Q: The target is a DUF4376 domain-containing protein from Bacillus, possibly just one domain of it: MRIQGSMDYVKEIEVNVDTVYVRSNIQRIETDEFVGWEYDEVQWNKDEYISYLANQNDINQLKEKQLTANEKYELLDKNSAPIEEMKIYKMAQLDEACNLSIIKGFIHPINGINYLFSCSLSAQANFQGSDALFKDGLITEAEWTVENIENGRIERILIDKEMFTSIKLHVFQHINDNISKLRNELQPMVEKAETAYEIDNINW
The binder is a 71-residue minibinder, which starts as: SEFLEAIRENIEVFREILESGKISEEDRAVAEKILENLEKDEKFYEKPDTPDGDLFNYLQGFSPSFFEDLI

The predicted pose of the binder on its target:
């Protein structure tokens, strides 16, 4: 079926809970009236698509696609994949989950209110930049964009040097805890696993 | 390796932070957990054929100089 849409880009393979969308003949459309994409789309049942890929010796074909590590693991036929290949895909899945968990950020109280602090790459750079400014005495407060956990609102709050000093420890703890879970807890479990069932039950 | 040395430098900084008594009791528990995890990471990355990991990128951003004012 030929589809038109105004999304920023078109994903060749989109993996959902029970379905897989496979897209082809992807063309950019830029007119005075419409900016977007046009493409062909086929909808698959996910289990049927996994079986289709398995019948085509599909581990190498998955590597050629623009898929997340989680999507690559989900499309692997767990009944027939060699155990060592399944471990490679599982480790990539866990590594991706670890990175996403870090980027989601951490919760820290300011004046008794719990806020979610971003830990995106740009937020990490802002932590470093703000540290330099505090240390040089160029600022006494920094404005920080955070999410109030109790109401879900995005707020701008003021962080003084004392608050920032505590936050410095918490951002590193957040990063270190996630990496330690990956490297010291989950990775050894994957390495010791002997069956597809064992591998599939090791999750973030 | 350069990565393992960065882990060890942060271990030393966090030991000094905990010895200094400069940080609050709440922050002390955080620093103790960080040190515990760094010590586990040191053992993990000492194994032969362990590749440098994504932790190296984060340690470059949060180097010992970032935390030295807590000592």
Nothing here is measured: the structures are computed, and each effect reported rests on how a structure prediction model scores the interface. The first candidate carries G61Q. Gly61 sits in the binder's helix 3, where its backbone hydrogen-bonds to the target's Gln128. Will the target be bound less tightly after this substitution?

A: No, about equally tightly, by prediction, so the starting design stays the running best. Gln61 keeps the backbone hydrogen bond to Gln128, and its longer side chain finds no steady partner. The likely reason is that the backbone does the work here, and both residues supply it.

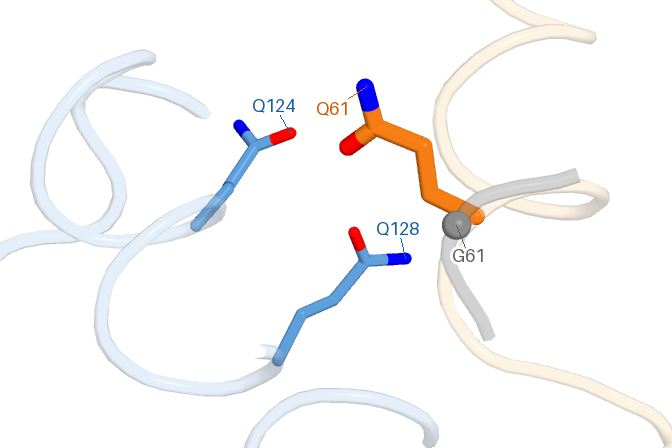
Close-up of G61Q in the binder (old side chain gray, new one orange) beside the target's Gln124 and Gln128 (blue). These views use one predicted model apiece and draw its polar contacts as dashes; some don't hold up in repeat predictions, and the text doesn't count them.

Q: The next candidate carries L38Y. Leu38, in the binder's helix 2, packs against the target's Phe172. How is the predicted favourability of binding affected?

A: It goes down, and the substitution is dropped. Tyr38 still packs on Phe172, and the binder's Asn37 and Lys40 pick up contacts with Asn176, Ser180 and Asn184, while Ile34 loses its packing on Leu169. The contacts don't plainly account for the drop; perhaps tyrosine's extra bulk and polar hydroxyl suit this greasy spot less well.

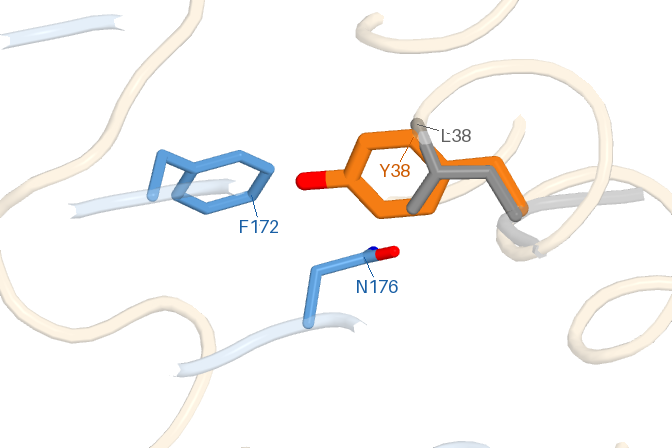
Close-up of L38Y in the binder beside the target's Phe172 and Asn176.

Q: Now Y58H. Tyr58, in the binder's helix 3, hydrogen-bonds to the target's Asn99 and packs on Ile102, Gln124, Ile175 and Ile179. Will histidine let the binder engage the target more strongly?

A: Yes, more strongly, the model predicts, and Y58H enters the running best. His58 hydrogen-bonds to both Asn99 and Gln124 but keeps steady packing only on Ile102. Elsewhere, Asp27 loses packing on Ser166, and Phe66 loses a backbone hydrogen bond to Lys135. A plausible reading is that a smaller, polar ring gains more from the second hydrogen bond than it gives up in packing.

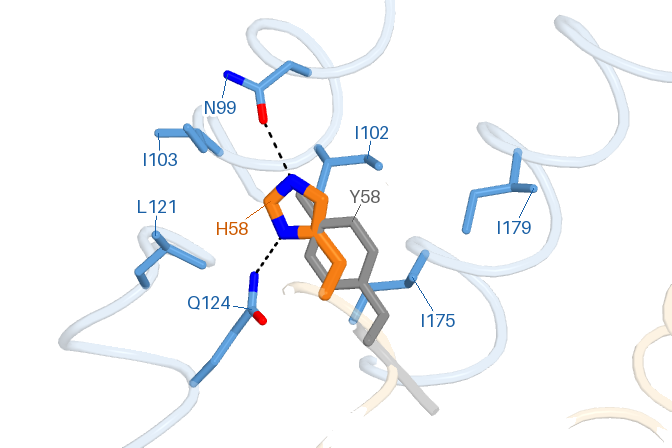
Close-up of Y58H in the binder beside the target's Asn99, Ile102, Ile103, Leu121, Gln124, Ile175 and Ile179.

Q: This candidate pairs K40L with F67I. The binder's Lys40, in helix 2, only grazes the target's Asn184; Phe67, in helix 4, packs on Phe172. Is predicted binding worse or better?

A: Worse, by a large margin, so neither is kept. Leu40 now packs on Asn184 and Ile67 still meets Phe172, but Asp27 loses its hydrogen bond to Ser166. Isoleucine cannot offer Phe172 an aromatic partner, which may matter, though the pair can't be untangled.

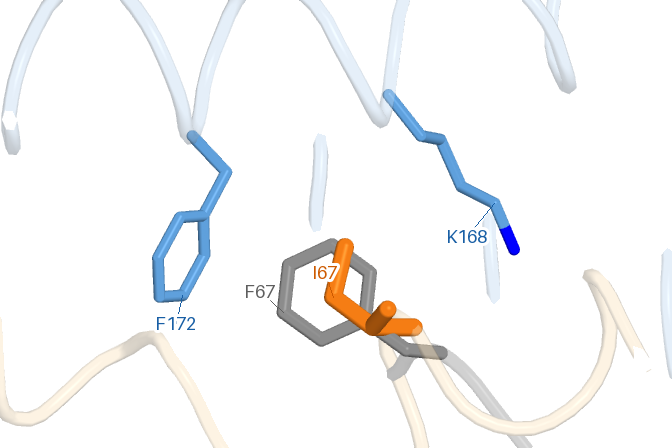
Close-up of F67I in the binder beside the target's Lys168 and Phe172.

Q: Next, D69W. Asp69, in the binder's helix 4, forms a salt bridge with the target's Lys168 and packs on Lys135, though the like-charged Asp131 is close by. Does tryptophan sacrifice predicted binding strength?

A: Yes, a great deal of it, and the running best is unchanged. Trp69 touches far more of the target: Asp131, Phe134, Lys135, Lys161, Phe164, Thr165 and Lys168. But the salt bridge is gone, as are Asp27's hydrogen bond to Ser166 and Ser65's backbone bond to Lys135. Presumably a negative charge between two lysines is worth more than the added surface.

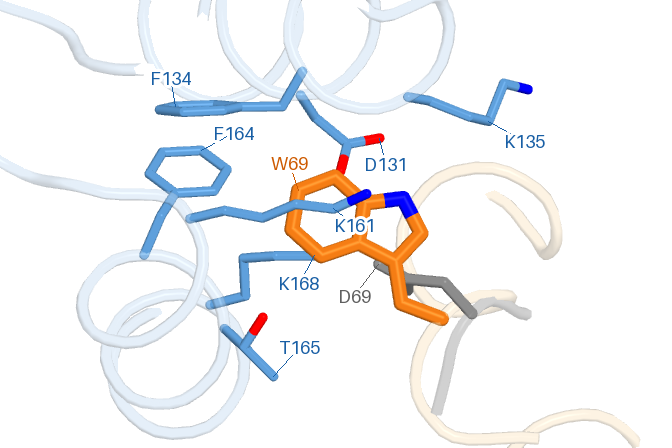
Close-up of D69W in the binder beside the target's Asp131, Phe134, Lys135, Lys161, Phe164, Thr165 and Lys168.

Q: The next candidate joins Y45H and F67Y. The binder's Tyr45, in helix 2, hydrogen-bonds to and packs on the target's Arg183; Phe67 packs on Phe172. What is your best estimate: is binding strengthened, weakened or preserved?

A: Weakened, and heavily, by this estimate; both are dropped. His45 still packs on Arg183 but loses the hydrogen bond. Tyr67 keeps Phe172 and adds packing on Lys168 and a hydrogen bond to that residue's backbone. The lost bond at 45 may be the cost, but a hydroxyl at 67 could also be unwelcome, and nothing here separates them.

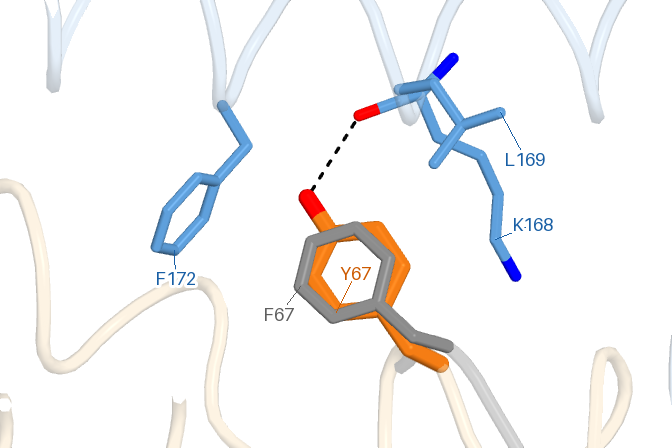
Close-up of F67Y in the binder beside the target's Lys168, Leu169 and Phe172.

Q: Here D41I comes with D54I. The binder's Asp41, in helix 2, hydrogen-bonds to the target's Asn184; Asp54, in helix 3, has no steady contact. Will the target be bound less tightly?

A: No, more tightly, by prediction, and both join the running best. Ile41 gives up the hydrogen bond but packs on Asn176, Ile179 and Ser180, while Ile54 packs on Asn99. Lys40 also gains a backbone hydrogen bond to Asn184. Two charged side chains become greasy ones that pack, which probably helps, though the shares of each are unknown.

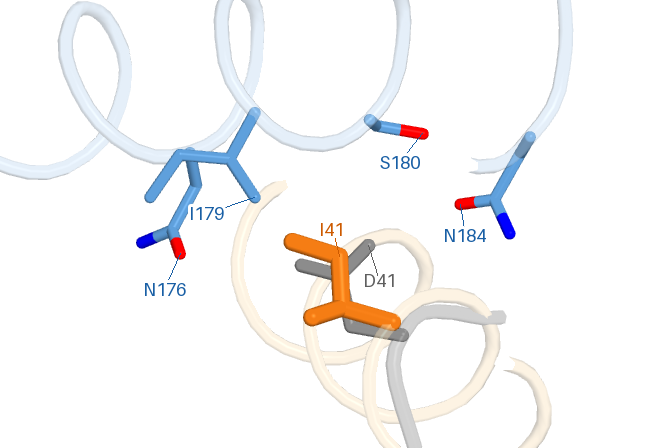
Close-up of D41I in the binder beside the target's Asn176, Ile179, Ser180 and Asn184.

Q: The next candidate carries I41S alone. Ile41 packs on the target's Asn176, Ile179 and Ser180. How does serine affect the predicted favourability of binding?

A: It goes down, so Ile41 stays. Ser41 loses all that packing and merely skims Asn184. Lys40's backbone bond to Asn184 disappears too, though Asn37 gains a hydrogen bond to Ser180. Serine is probably too small and polar to replace the lost packing.

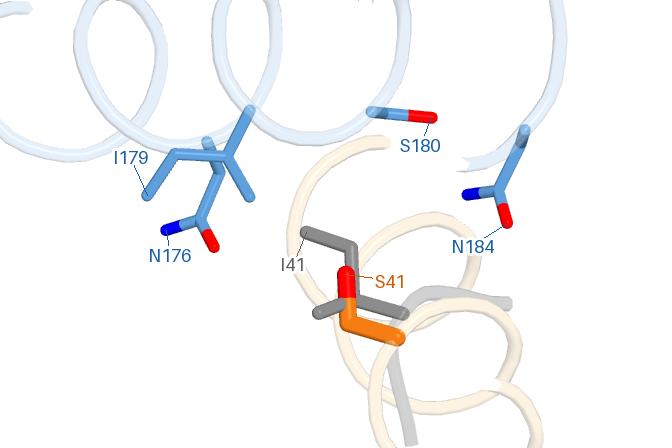
Close-up of I41S in the binder beside the target's Asn176, Ile179, Ser180 and Asn184.

Q: Now I34F with F62Y. The binder's Ile34, in helix 2, packs on the target's Leu169, Phe172 and Gln173; Phe62, in a loop, packs on Gln124, Val171, Phe172 and Ile175. Will this pair let the binder engage the target more strongly?

A: No, far less strongly, the model predicts, and the pair is rejected. The predicted complex is too uncertain to read any new contacts from. Extra bulk at 34 or a polar hydroxyl at 62 could be to blame, but that is only a guess.

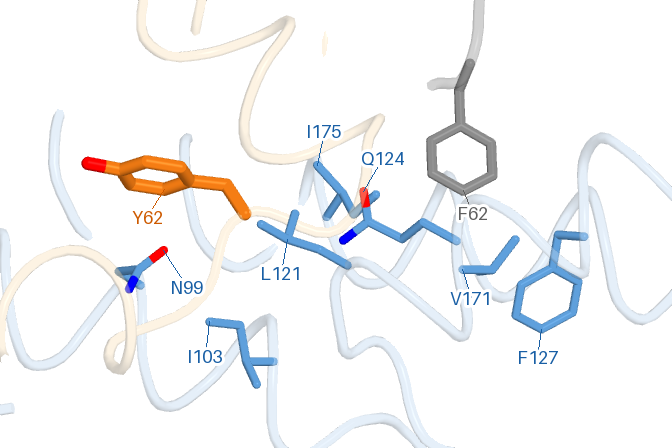
Close-up of F62Y, laid onto the earlier design's pose, beside the target's Asn99, Ile103, Leu121, Gln124, Phe127, Val171 and Ile175.

Q: This candidate carries I34T and H58T. Ile34 has the packing just described; the binder's His58 now hydrogen-bonds to the target's Asn99 and Gln124 and packs on Ile102, Ile103 and Ile175. Is predicted binding worse or better?

A: Worse, and by a lot; both are discarded. Thr34 reaches only Phe172, and Thr58 only Ile175, with both hydrogen bonds gone. Threonine is smaller than either residue it replaces, which likely explains the thinner contact, but not which site costs more.

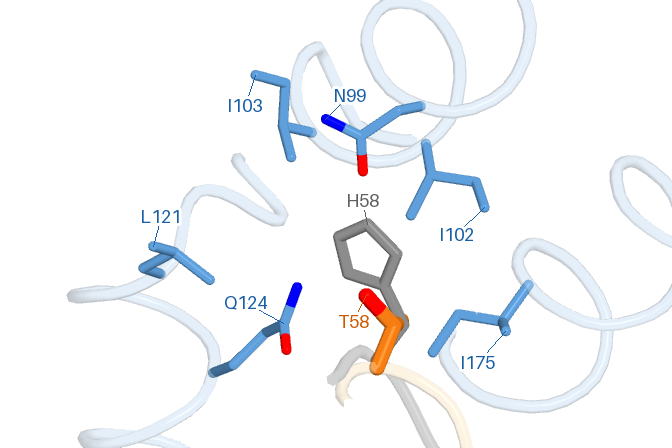
Close-up of H58T in the binder beside the target's Asn99, Ile102, Ile103, Leu121, Gln124 and Ile175.

Q: Next, H58K and F66I together. His58 is as before; the binder's Phe66, in helix 4, packs on the target's Phe127, Gln128, Asp131 and Lys168, with a backbone hydrogen bond to Lys168. Is predicted binding strength sacrificed?

A: Yes, much of it, and the running best holds. Lys58 keeps the bond to Asn99 and packing on Ile102 and Ile103, but loses Gln124 and Ile175. Ile66 keeps its backbone bond and its packing on Gln128 and Lys168, but loses Phe127 and Asp131. Losing the aromatic ring beside Phe127 may hurt, as may the change at 58.

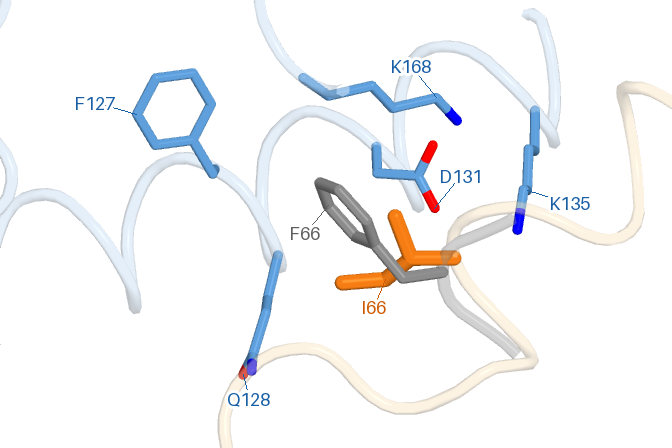
Close-up of F66I in the binder beside the target's Phe127, Gln128, Asp131, Lys135 and Lys168.

Q: The next candidate has H58W and F62M. His58 holds Asn99 and Gln124; Phe62 packs on Gln124, Val171, Phe172 and Ile175, all in the target. Your best estimate: strengthened, weakened or preserved?

A: Weakened, strongly, by this estimate, so both are dropped. Again the predicted pose is too unsure to show what the new side chains touch. Tryptophan's bulk at 58 is one possible cause and the lost ring at 62 another.

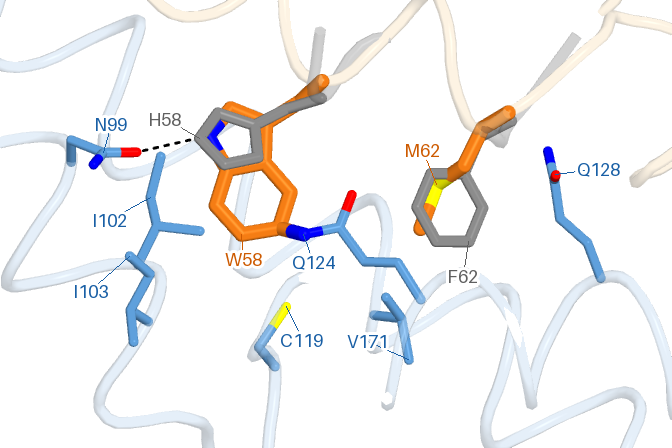
Close-up of H58W and F62M in the binder beside the target's Asn99, Ile102, Ile103, Cys119, Gln124, Gln128 and Val171.

Q: Now I41L with K47E. Ile41 packs on the target's Asn176, Ile179 and Ser180; the binder's Lys47, in a loop, has no steady contact. Will the target be bound less tightly?

A: Yes, less tightly, by prediction, and neither is kept. Leu41 holds Ile179 and Ser180 but trades Asn176 for Arg183, and Glu47 touches nothing steadily. Lys40's backbone bond to Asn184 is lost as well. Leucine's different shape may fit less well, though the charge reversal at 47 can't be ruled out.

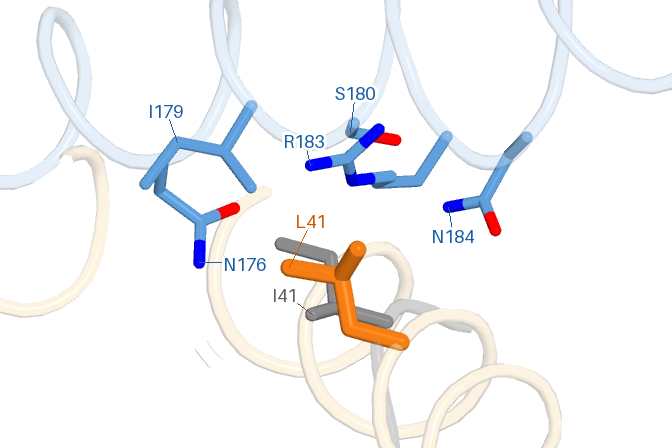
Close-up of I41L in the binder beside the target's Asn176, Ile179, Ser180, Arg183 and Asn184.

Q: Next, D27E. Asp27, in the binder's helix 2, hydrogen-bonds to the target's Ser166 and packs on Ser166 and Leu169. How is the predicted favourability of binding affected?

A: It is essentially unaffected, so the running best keeps Asp27. Glu27 makes the same hydrogen bond and the same packing. Both side chains are acidic, and the extra length seems to be absorbed.

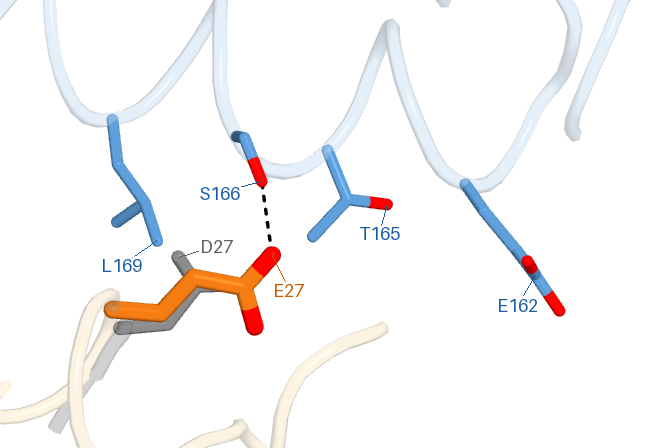
Close-up of D27E in the binder beside the target's Glu162, Thr165, Ser166 and Leu169.

Q: This candidate combines F3M and G61A. The binder's Phe3, in helix 1, just brushes the target's Ile179; Gly61 offers its backbone bond to Gln128. Will the binder engage the target more strongly?

A: Yes, more strongly, the model predicts, and both substitutions are adopted. Met3 now packs on Ile179, and Ala61 packs on Gln124 while keeping the backbone bond. Phe67 and Leu70 also gain contacts with Lys168 and Thr165. Small greasy contacts at both sites probably help, but the gain can't be divided between them.

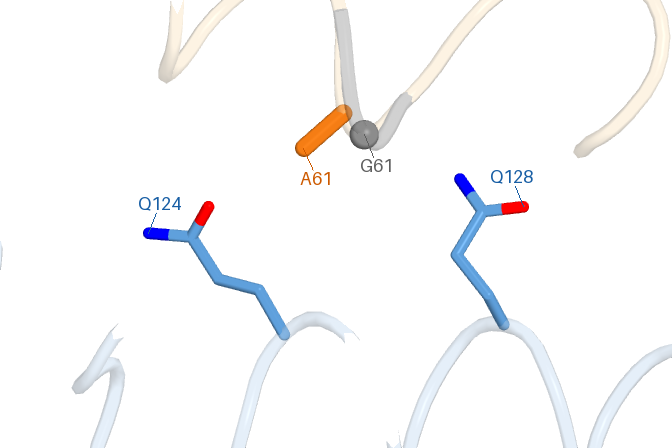
Close-up of G61A in the binder beside the target's Gln124 and Gln128.

Q: Which design ends as the best, and what does this target want from a binder?

A: The best is the running best after F3M and G61A, which also carries Y58H, D41I and D54I. It is predicted to bind far better than the start: SEMLEAIRENIEVFREILESGKISEEDRAVAEKILENLEKIEKFYEKPDTPDGILFNHLQAFSPSFFEDLI

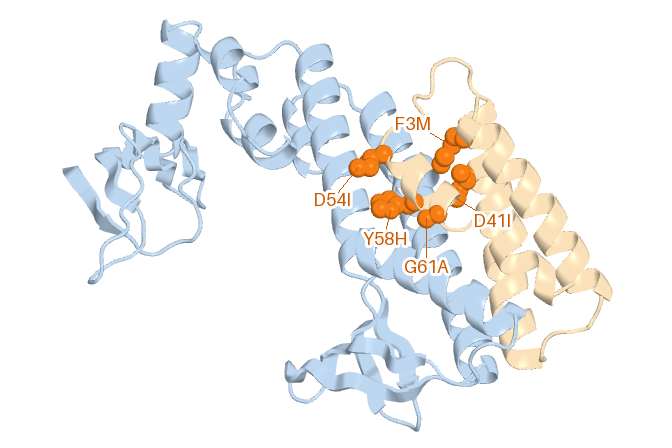
The whole final complex, with the target pale blue, the binder pale orange and the side chains that differ from the start shown as orange spheres.

The predictions favor a greasy core around the target's Phe172, built from the binder's Ile34, Leu38, Phe62 and Phe67, with Phe66 beside Phe127. Tyrosine at 38 is disfavored on its own; changes at 34, 62, 66 and 67 all coincide with large losses, but always in pairs, so each one's share is open.

Position 58 favors histidine, which bonds to Asn99 and Gln124. It beats tyrosine directly; threonine, lysine and tryptophan fare badly, though each with a partner change. Position 41 favors isoleucine: serine alone is worse, and leucine is doubtful.

Keep an acid at 69, facing Lys135 and Lys168, and at 27, where aspartate and glutamate do equally well by Ser166. Tyr45 is probably worth keeping for Arg183. Position 61 needs its backbone bond and tolerates glycine or glutamine, with alanine a promising choice. Methionine at 3 and isoleucine at 54 look helpful, but neither is tested alone.

What to avoid, on these predictions, is trading the acid at 69 for sheer bulk, or the packing at 41 for a small polar side chain.